# Nanobody swaps against an Ignavibacteria STAS domain

The surface this nanobody covers is largely helical, with exposed hydrophobic side chains lying beside serines and acidic glutamates. It belongs to a STAS domain-containing protein from Ignavibacteria. All structures and binding effects here are computed, and none has been measured.

Target sequence: MSEDFTIISELNNNILVLKTNGYINNTGGEKIAQEFSKHQDSVKKVVIDLEKSNVVNSIGISYLLEIVESLNESGGKLFFTNLDPTIEKTFQIMGIFQFAEKTDSIDSVVG

Starting nanobody (VHH, 113 residues): QVQLQESGGGLVQAGGSLRLSCAASGNTSSILVMGWYRQAPGKEREFVAAILLGVYTAYADSVKGRFTISRDNAKNTVYLQMNSLKPEDTAVYYCASLLRRYWGQGTQVTVSS

This is the structural model for those sequences.
Amino acid sequence: MSEDFTIISELNNNILVLKTNGYINNTGGEKIAQEFSKHQDSVKKVVIDLEKSNVVNSIGISYLLEIVESLNESGGKLFFTNLDPTIEKTFQIMGIFQFAEKTDSIDSVVG
Amino acid sequence: QVQLQESGGGLVQAGGSLRLSCAASGNTSSILVMGWYRQAPGKEREFVAAILLGVYTAYADSVKGRFTISRDNAKNTVYLQMNSLKPEDTAVYYCASLLRRYWGQGTQVTVSS
Repeated sequence: MSEDFTIISELNNNILVLKTNGYINNTGGEKIAQEFSKHQDSVKKVVIDLEKSNVVNSIGISYLLEIVESLNESGGKLFFTNLDPTIEKTFQIMGIFQFAEKTDSIDSVVG
Repeated sequence: QVQLQESGGGLVQAGGSLRLSCAASGNTSSILVMGWYRQAPGKEREFVAAILLGVYTAYADSVKGRFTISRDNAKNTVYLQMNSLKPEDTAVYYCASLLRRYWGQGTQVTVSS
């Protein structure tokens, strides 16, 4: 409750990298979406690094899917990396990887 | 461009039911999330429910078990069935996507005791 969700945001070669820390629920998902919105007109590739976010709920996922939708509409792509195995399985079962990509590292996208 | 049009609001007694509709038109082929938000007087807009990838649902804790979101793909329409309504459900209800910034004009739901 008092533990805050945080995001480190970096631009690398016109690719936005979002390193999240905390629970991707309504609050966390909204903060990710707000950070993305600051750049949505200028970037086409976004990487979300989930190394420090090992729990999501369905509301949090809804915000991530809105980012996927926005990027795909503009001809871009959302990438996920460092996924907890439970999150990865959930995204696979839901079919999220039909619309977003899983990548081994940030460098694989930025390079 | 997407346009969203809500309908189905009204005045209802506590314990009653209403069904809201959100019709989407325009370029709807890439829509992955449709959601409902509400705003009561003097309060911030809050998440109510969403349908994800056409099949998965998400609900705010305050409405779980009472509200049901569903979709009719043939009509590009999303429904919010609201049962067991309470006075605290009184608000303007919006169909929207936060990041796409497409909002309807809203539909008023008023629940009297």

Numbering is sequential along each chain, with no antibody scheme applied. Each mutant is made from the current lead, initially the starting nanobody, and compared with it.

## 1. L99G

The L99G mutant is predicted to outperform the starting design in binding. In CDR3, Leu99 rests against target Ala33, Phe36 and Glu66. Gly99 gives up that packing and makes backbone hydrogen bonds with target Glu66 and Glu69. Binder Val33, Arg100 and Arg101 gain contacts with target Glu69, Glu66 and Ser70, respectively, so removing the side chain may let the loop settle closer. This mutant becomes the current lead.

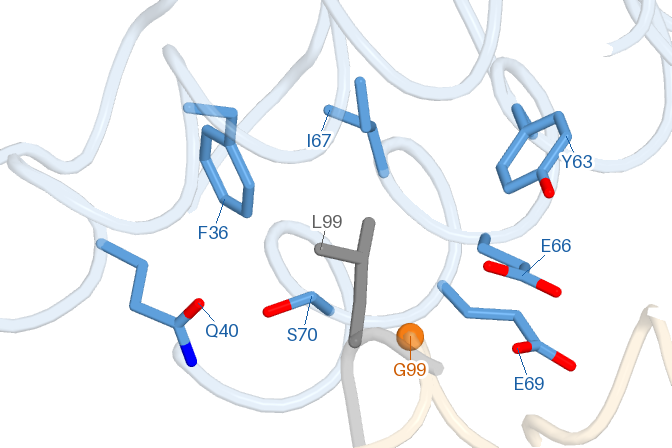
L99G near target Phe36, Glu66, Glu69 and Ser70, with the old side chain gray, the new residue orange and target residues blue. In every panel, a dashed line is a polar contact in that particular model; some don't hold up in repeat predictions, and the text doesn't count them.

## 2. Y56V and L98A

Modeling suggests that, with Y56V and L98A, the binder loses affinity. In CDR2, Val56 still touches target Met94. In CDR3, Ala98 keeps the backbone hydrogen bond to target Glu69 but loses leucine's packing there. Hydrogen bonds from binder Tyr37 and Gly99 to target Glu66 also disappear. Either smaller side chain could be responsible, and neither is kept.

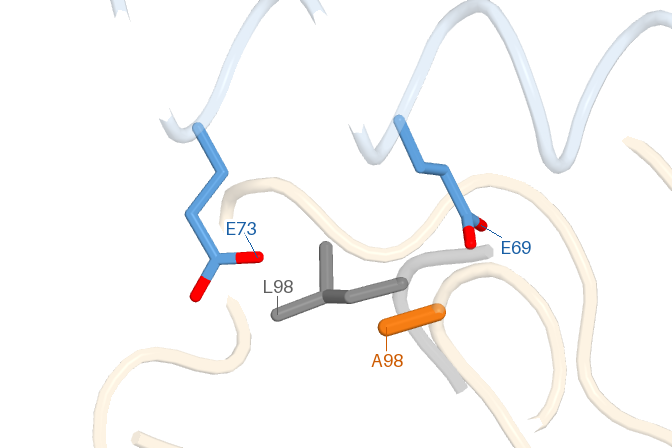
L98A beside target Glu69 and Glu73.

## 3. I31H and G99K

For the I31H and G99K mutant, we'd expect weaker binding than the current lead's. His31 in CDR1, like isoleucine, only grazes target Glu69. Lys99 loses glycine's backbone hydrogen bonds to target Glu66 and Glu69 and forms no salt bridge in return. The contacts point toward position 99, though the swaps are not separated. Both are dropped.

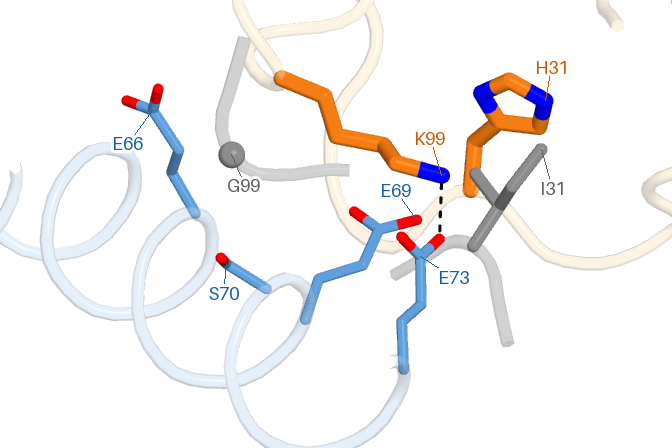
G99K and I31H with target Glu66, Glu69, Ser70 and Glu73.

## 4. L53Y and L98W

With L53Y and L98W, predicted binding weakens sharply. In the current lead, CDR2 Leu53 nestles among target Leu65, Met94 and Phe99, while binder Leu98 lies against target Glu69. The mutant cannot be placed reliably on the target, so its contacts are unknown. One or both rings may be too bulky, and the lead stays as it is.

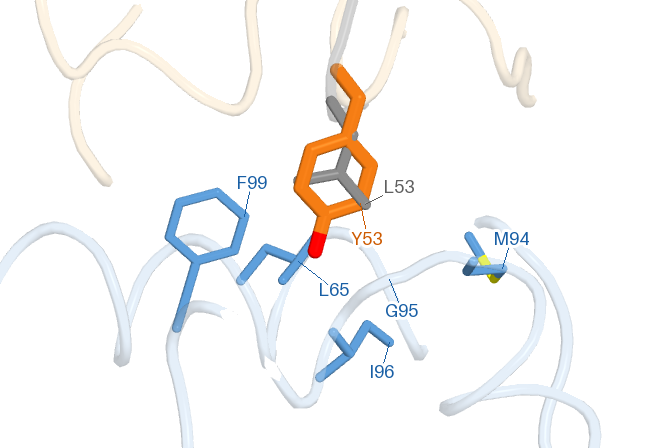
L53Y among target Leu65, Met94, Ile96 and Phe99.

## 5. L98T

Next comes L98T, which leaves computed binding about the same. Threonine preserves both the backbone hydrogen bond and the packing with target Glu69. Binder Val33 loses its packing on that glutamate, and Gly99 its backbone bond to target Glu66, at no evident net cost. Position 98 apparently does not require leucine, but the swap is not adopted.

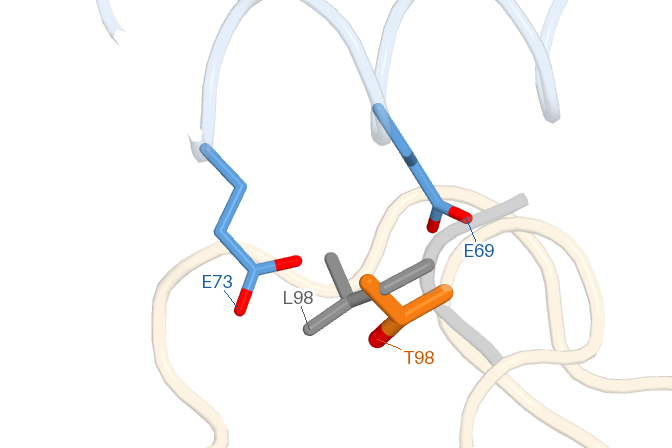
L98T beside target Glu69 and Glu73.

## 6. V33M and Y56W

The V33M and Y56W mutant is predicted to underperform the current lead by a wide margin. In CDR1, Val33 lies against target Leu65, Glu66 and Glu69, whereas Met33 shifts its packing to Ser62 and Glu66. Trp56 adds contact with target Ile93 and a hydrogen bond to the Met94 backbone.

Elsewhere, binder Leu52 and Tyr102 lose their packing on target Ile61 and Glu73, respectively. The larger side chains may gain local contacts at the expense of the overall fit. Neither goes forward.

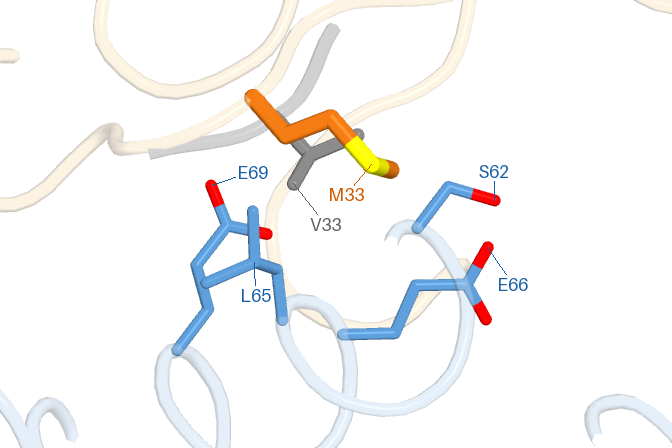
V33M with target Ser62, Leu65, Glu66 and Glu69.

## 7. L52Q

Modeling suggests that L52Q costs the binder affinity. In CDR2, Leu52 covers target Ile61, Ser62 and Leu65. Glutamine hydrogen-bonds to target Ser62 and the Ser58 backbone but loses Ile61. An amide must shed water to enter an interface, and the new bonds probably fail to repay that cost and the lost hydrophobic contact. Leucine stays.

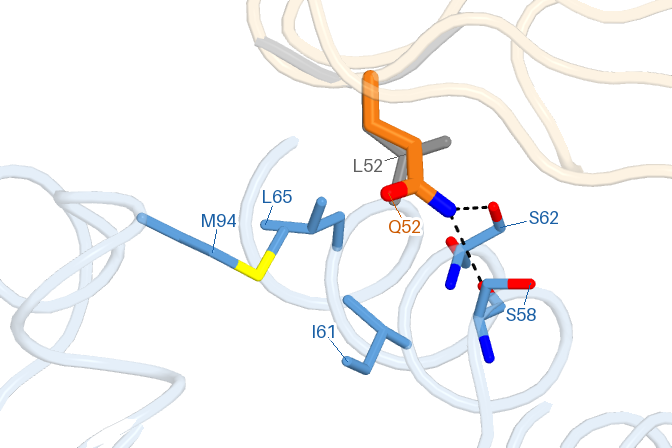
L52Q with target Ser58, Ile61, Ser62 and Leu65.

## 8. L32F

For L32F, we'd expect binding to be far weaker than the current lead's. In CDR1, Phe32 touches the same target residues as leucine (Val68, Glu69 and Phe99) and keeps the backbone hydrogen bond to Glu69. Binder Arg101 loses its salt bridge with target Glu73. The ring may fit poorly, but the contacts do not fully explain so large a drop. The swap is discarded.

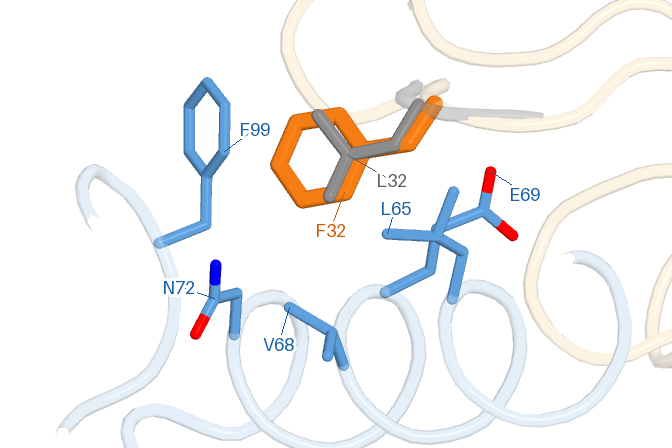
L32F among target Leu65, Val68, Glu69 and Phe99.

## 9. L32Q and Y59F

With L32Q and Y59F, modeled binding falls steeply. Gln32 still touches target Phe99 but no longer packs against Val68 or Glu69, and binder Arg101 again loses its salt bridge to target Glu73. CDR2 position 59 only brushes target Ile59 with either ring. A polar group in the hydrophobic site at position 32 is the likelier cause, although it is not isolated. Neither swap is kept.

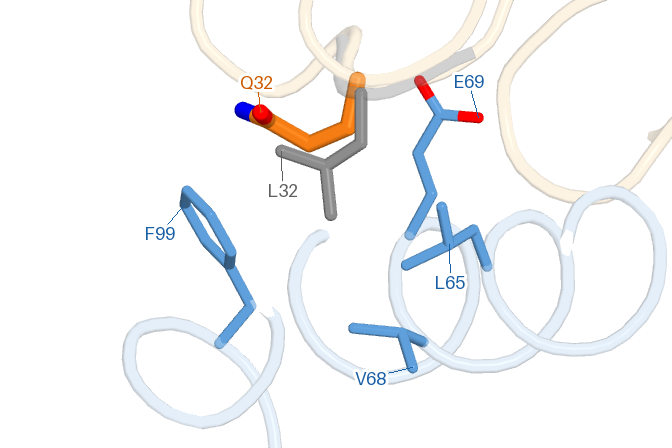
L32Q among target Leu65, Val68, Glu69 and Phe99.

## 10. L52F and L98G

Consider L52F with L98G: the pair is predicted to help binding. Phe52 retains leucine's contacts with target Ile61, Ser62 and Leu65 and extends to Ser58 and Met94. Gly98 gives up packing on target Glu69 but keeps its backbone hydrogen bond, while binder Gly99 loses its own bond to that residue. Broader hydrophobic coverage by the ring is a plausible explanation, though glycine may contribute. This mutant becomes the current lead.

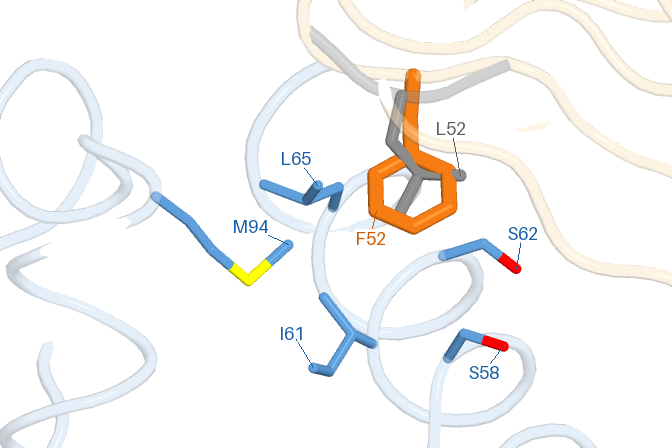
L52F with target Ser58, Ile61, Ser62, Leu65 and Met94.

## 11. I31L

The I31L mutant's predicted binding parallels the current lead's. Leu31 rests against target Glu69, which isoleucine scarcely reaches, but binder Val33 loses its backbone hydrogen bond to the same glutamate. The gain and loss may offset each other. Ile31 remains.

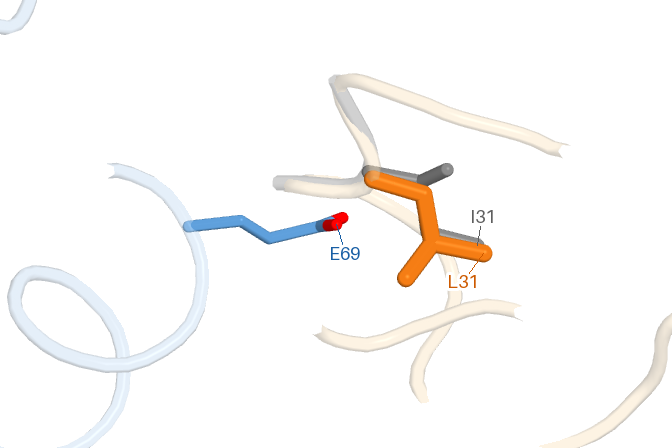
I31L beside target Glu69.

## 12. F52L and R101K

Modeling suggests that affinity drops with F52L and R101K. Returning to Leu52 surrenders the contacts with target Ser58 and Met94. In CDR3, Arg101 hydrogen-bonds to target Ser70 and forms a salt bridge with Glu73, whereas the shorter lysine only skims Glu73. Both swaps remove interactions, so the loss cannot be assigned to either. The lead keeps Phe52 and Arg101.

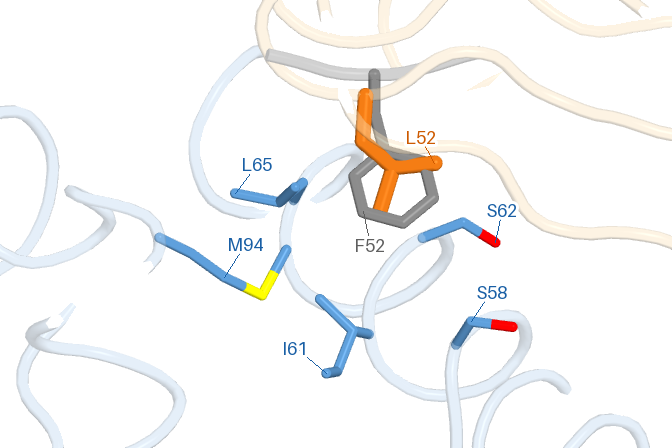
F52L with target Ser58, Ile61, Ser62, Leu65 and Met94.

## 13. L53W and G99Y

For L53W with G99Y, we'd expect much weaker binding than the current lead's. Tryptophan replaces the leucine seated against target Leu65, Met94 and Phe99. Tyrosine replaces a glycine now in only light contact with target Glu66, Glu69 and Ser70. No dependable bound arrangement emerges, so crowding at either site remains a guess. Both swaps are dropped.

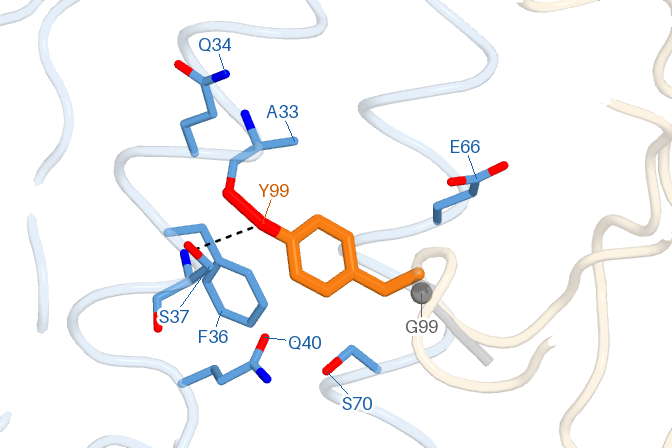
G99Y near target Ala33, Phe36, Gln40, Glu66 and Ser70.

## 14. R100M

With R100M, predicted binding holds steady. In CDR3, Arg100 lies against target Glu66 and forms a salt bridge with it. Methionine keeps the packing, and the backbones of binder Met100 and Gly99 now hydrogen-bond to Glu66, while binder Tyr37 loses its bond there. The new backbone bonds may compensate for the missing charge. The lead retains Arg100.

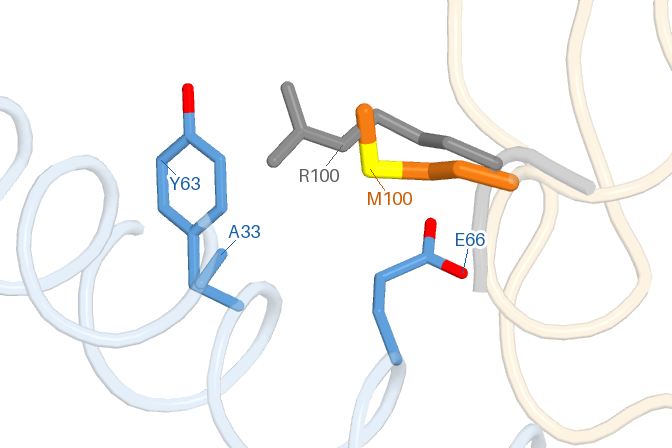
R100M with target Ala33, Tyr63 and Glu66.

## 15. S30F and L32I

Turning to S30F and L32I, the pair helps computed binding. In CDR1, Ser30 hardly reaches target Glu69, whereas Phe30 lies across Asn72 and Glu73. Ile32 keeps leucine's packing on target Val68, Glu69 and Phe99 and adds Leu65, though its backbone hydrogen bond to Glu69 is gone. Binder Arg101 also gains contact with target Gln40. Both swaps extend the packing, so either could account for the gain. This mutant becomes the current lead.

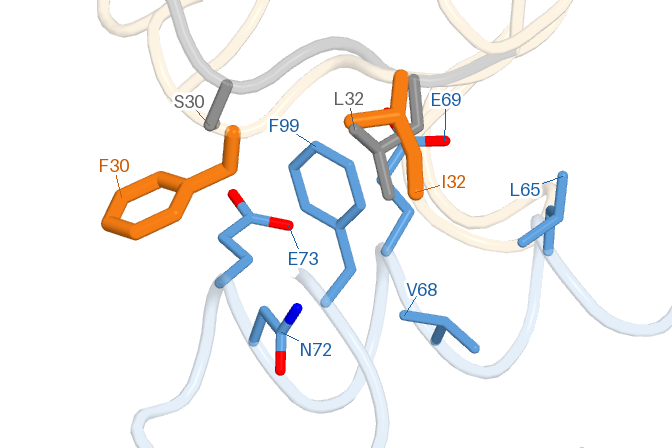
L32I and S30F with target Leu65, Val68, Glu69, Asn72, Glu73 and Phe99.

## 16. Y56D

The Y56D mutant is predicted to underperform the current lead. Aspartate still touches target Met94, but a carboxylate is probably a poorer partner for methionine than an aromatic ring is. Binder Phe52 and Arg101 lose their packing on target Ile61 and Gln40, respectively, although Ile32 gains a backbone hydrogen bond to target Glu69. Tyr56 stays.

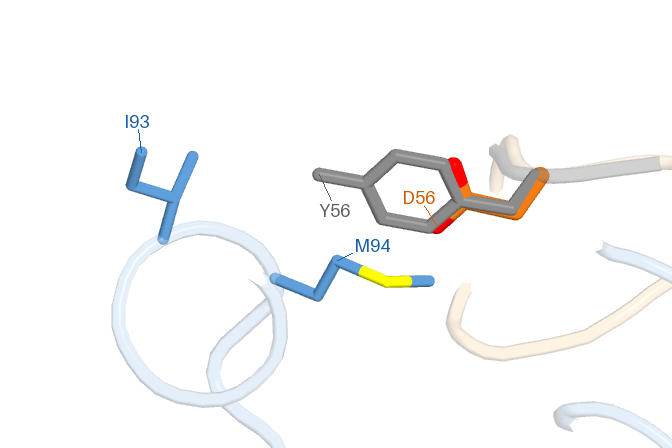
Y56D beside target Ile93 and Met94.

## The final design

The best design is mutant 15, which carries S30F, L32I, L52F, L98G and L99G. It is predicted to bind far better than the starting nanobody, and its interface is modeled with confidence.

Final sequence: QVQLQESGGGLVQAGGSLRLSCAASGNTSFIIVMGWYRQAPGKEREFVAAIFLGVYTAYADSVKGRFTISRDNAKNTVYLQMNSLKPEDTAVYYCASGGRRYWGQGTQVTVSS

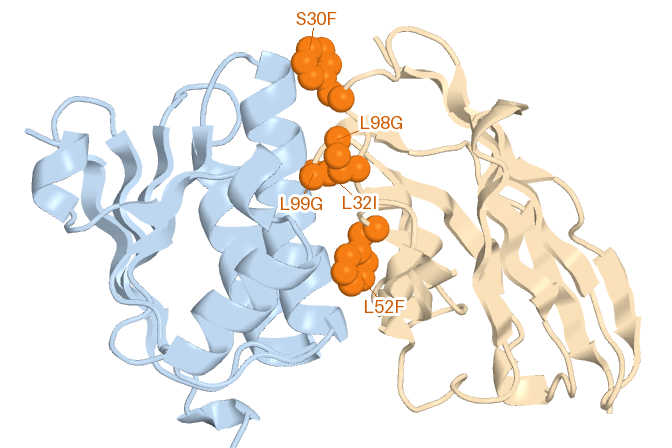
The whole final complex, with the target pale blue, the binder pale orange and side chains that differ from the start shown as orange spheres.

## What this target wants from a binder

The predictions favor well-fitted hydrophobic side chains over target Ile61, Leu65, Val68, Met94 and Phe99. On the binder, that means leucine or isoleucine at 32, valine at 33, phenylalanine at 52, leucine at 53 and tyrosine at 56. Binder Phe30 extends the coverage to target Asn72 and Glu73. Support for Phe30, Ile32, Val33, Phe52 and Leu53 comes only from paired swaps. Binder Phe47 and Ala58, never varied, cover target Ile59.

Along target Glu66, Glu69 and Glu73, the predictions favor backbone hydrogen bonds and little bulk at binder positions 98 and 99, most clearly glycine at 99. Binder Tyr37 and Tyr102 hydrogen-bond to target Glu66 and Glu73, respectively, and Arg101 forms salt bridges with target Asp41 and Glu73. Positive charge appears optional at binder position 100.

The predictions disfavor phenylalanine at binder position 32, glutamine at 52 and aspartate at 56. Paired swaps also caution against glutamine at 32, methionine at 33 with tryptophan at 56, lysine at 99 or 101, and large aromatics at 53, 98 or 99. Overall, they favor keeping the hydrophobic packing intact over trading it for new side-chain hydrogen bonds.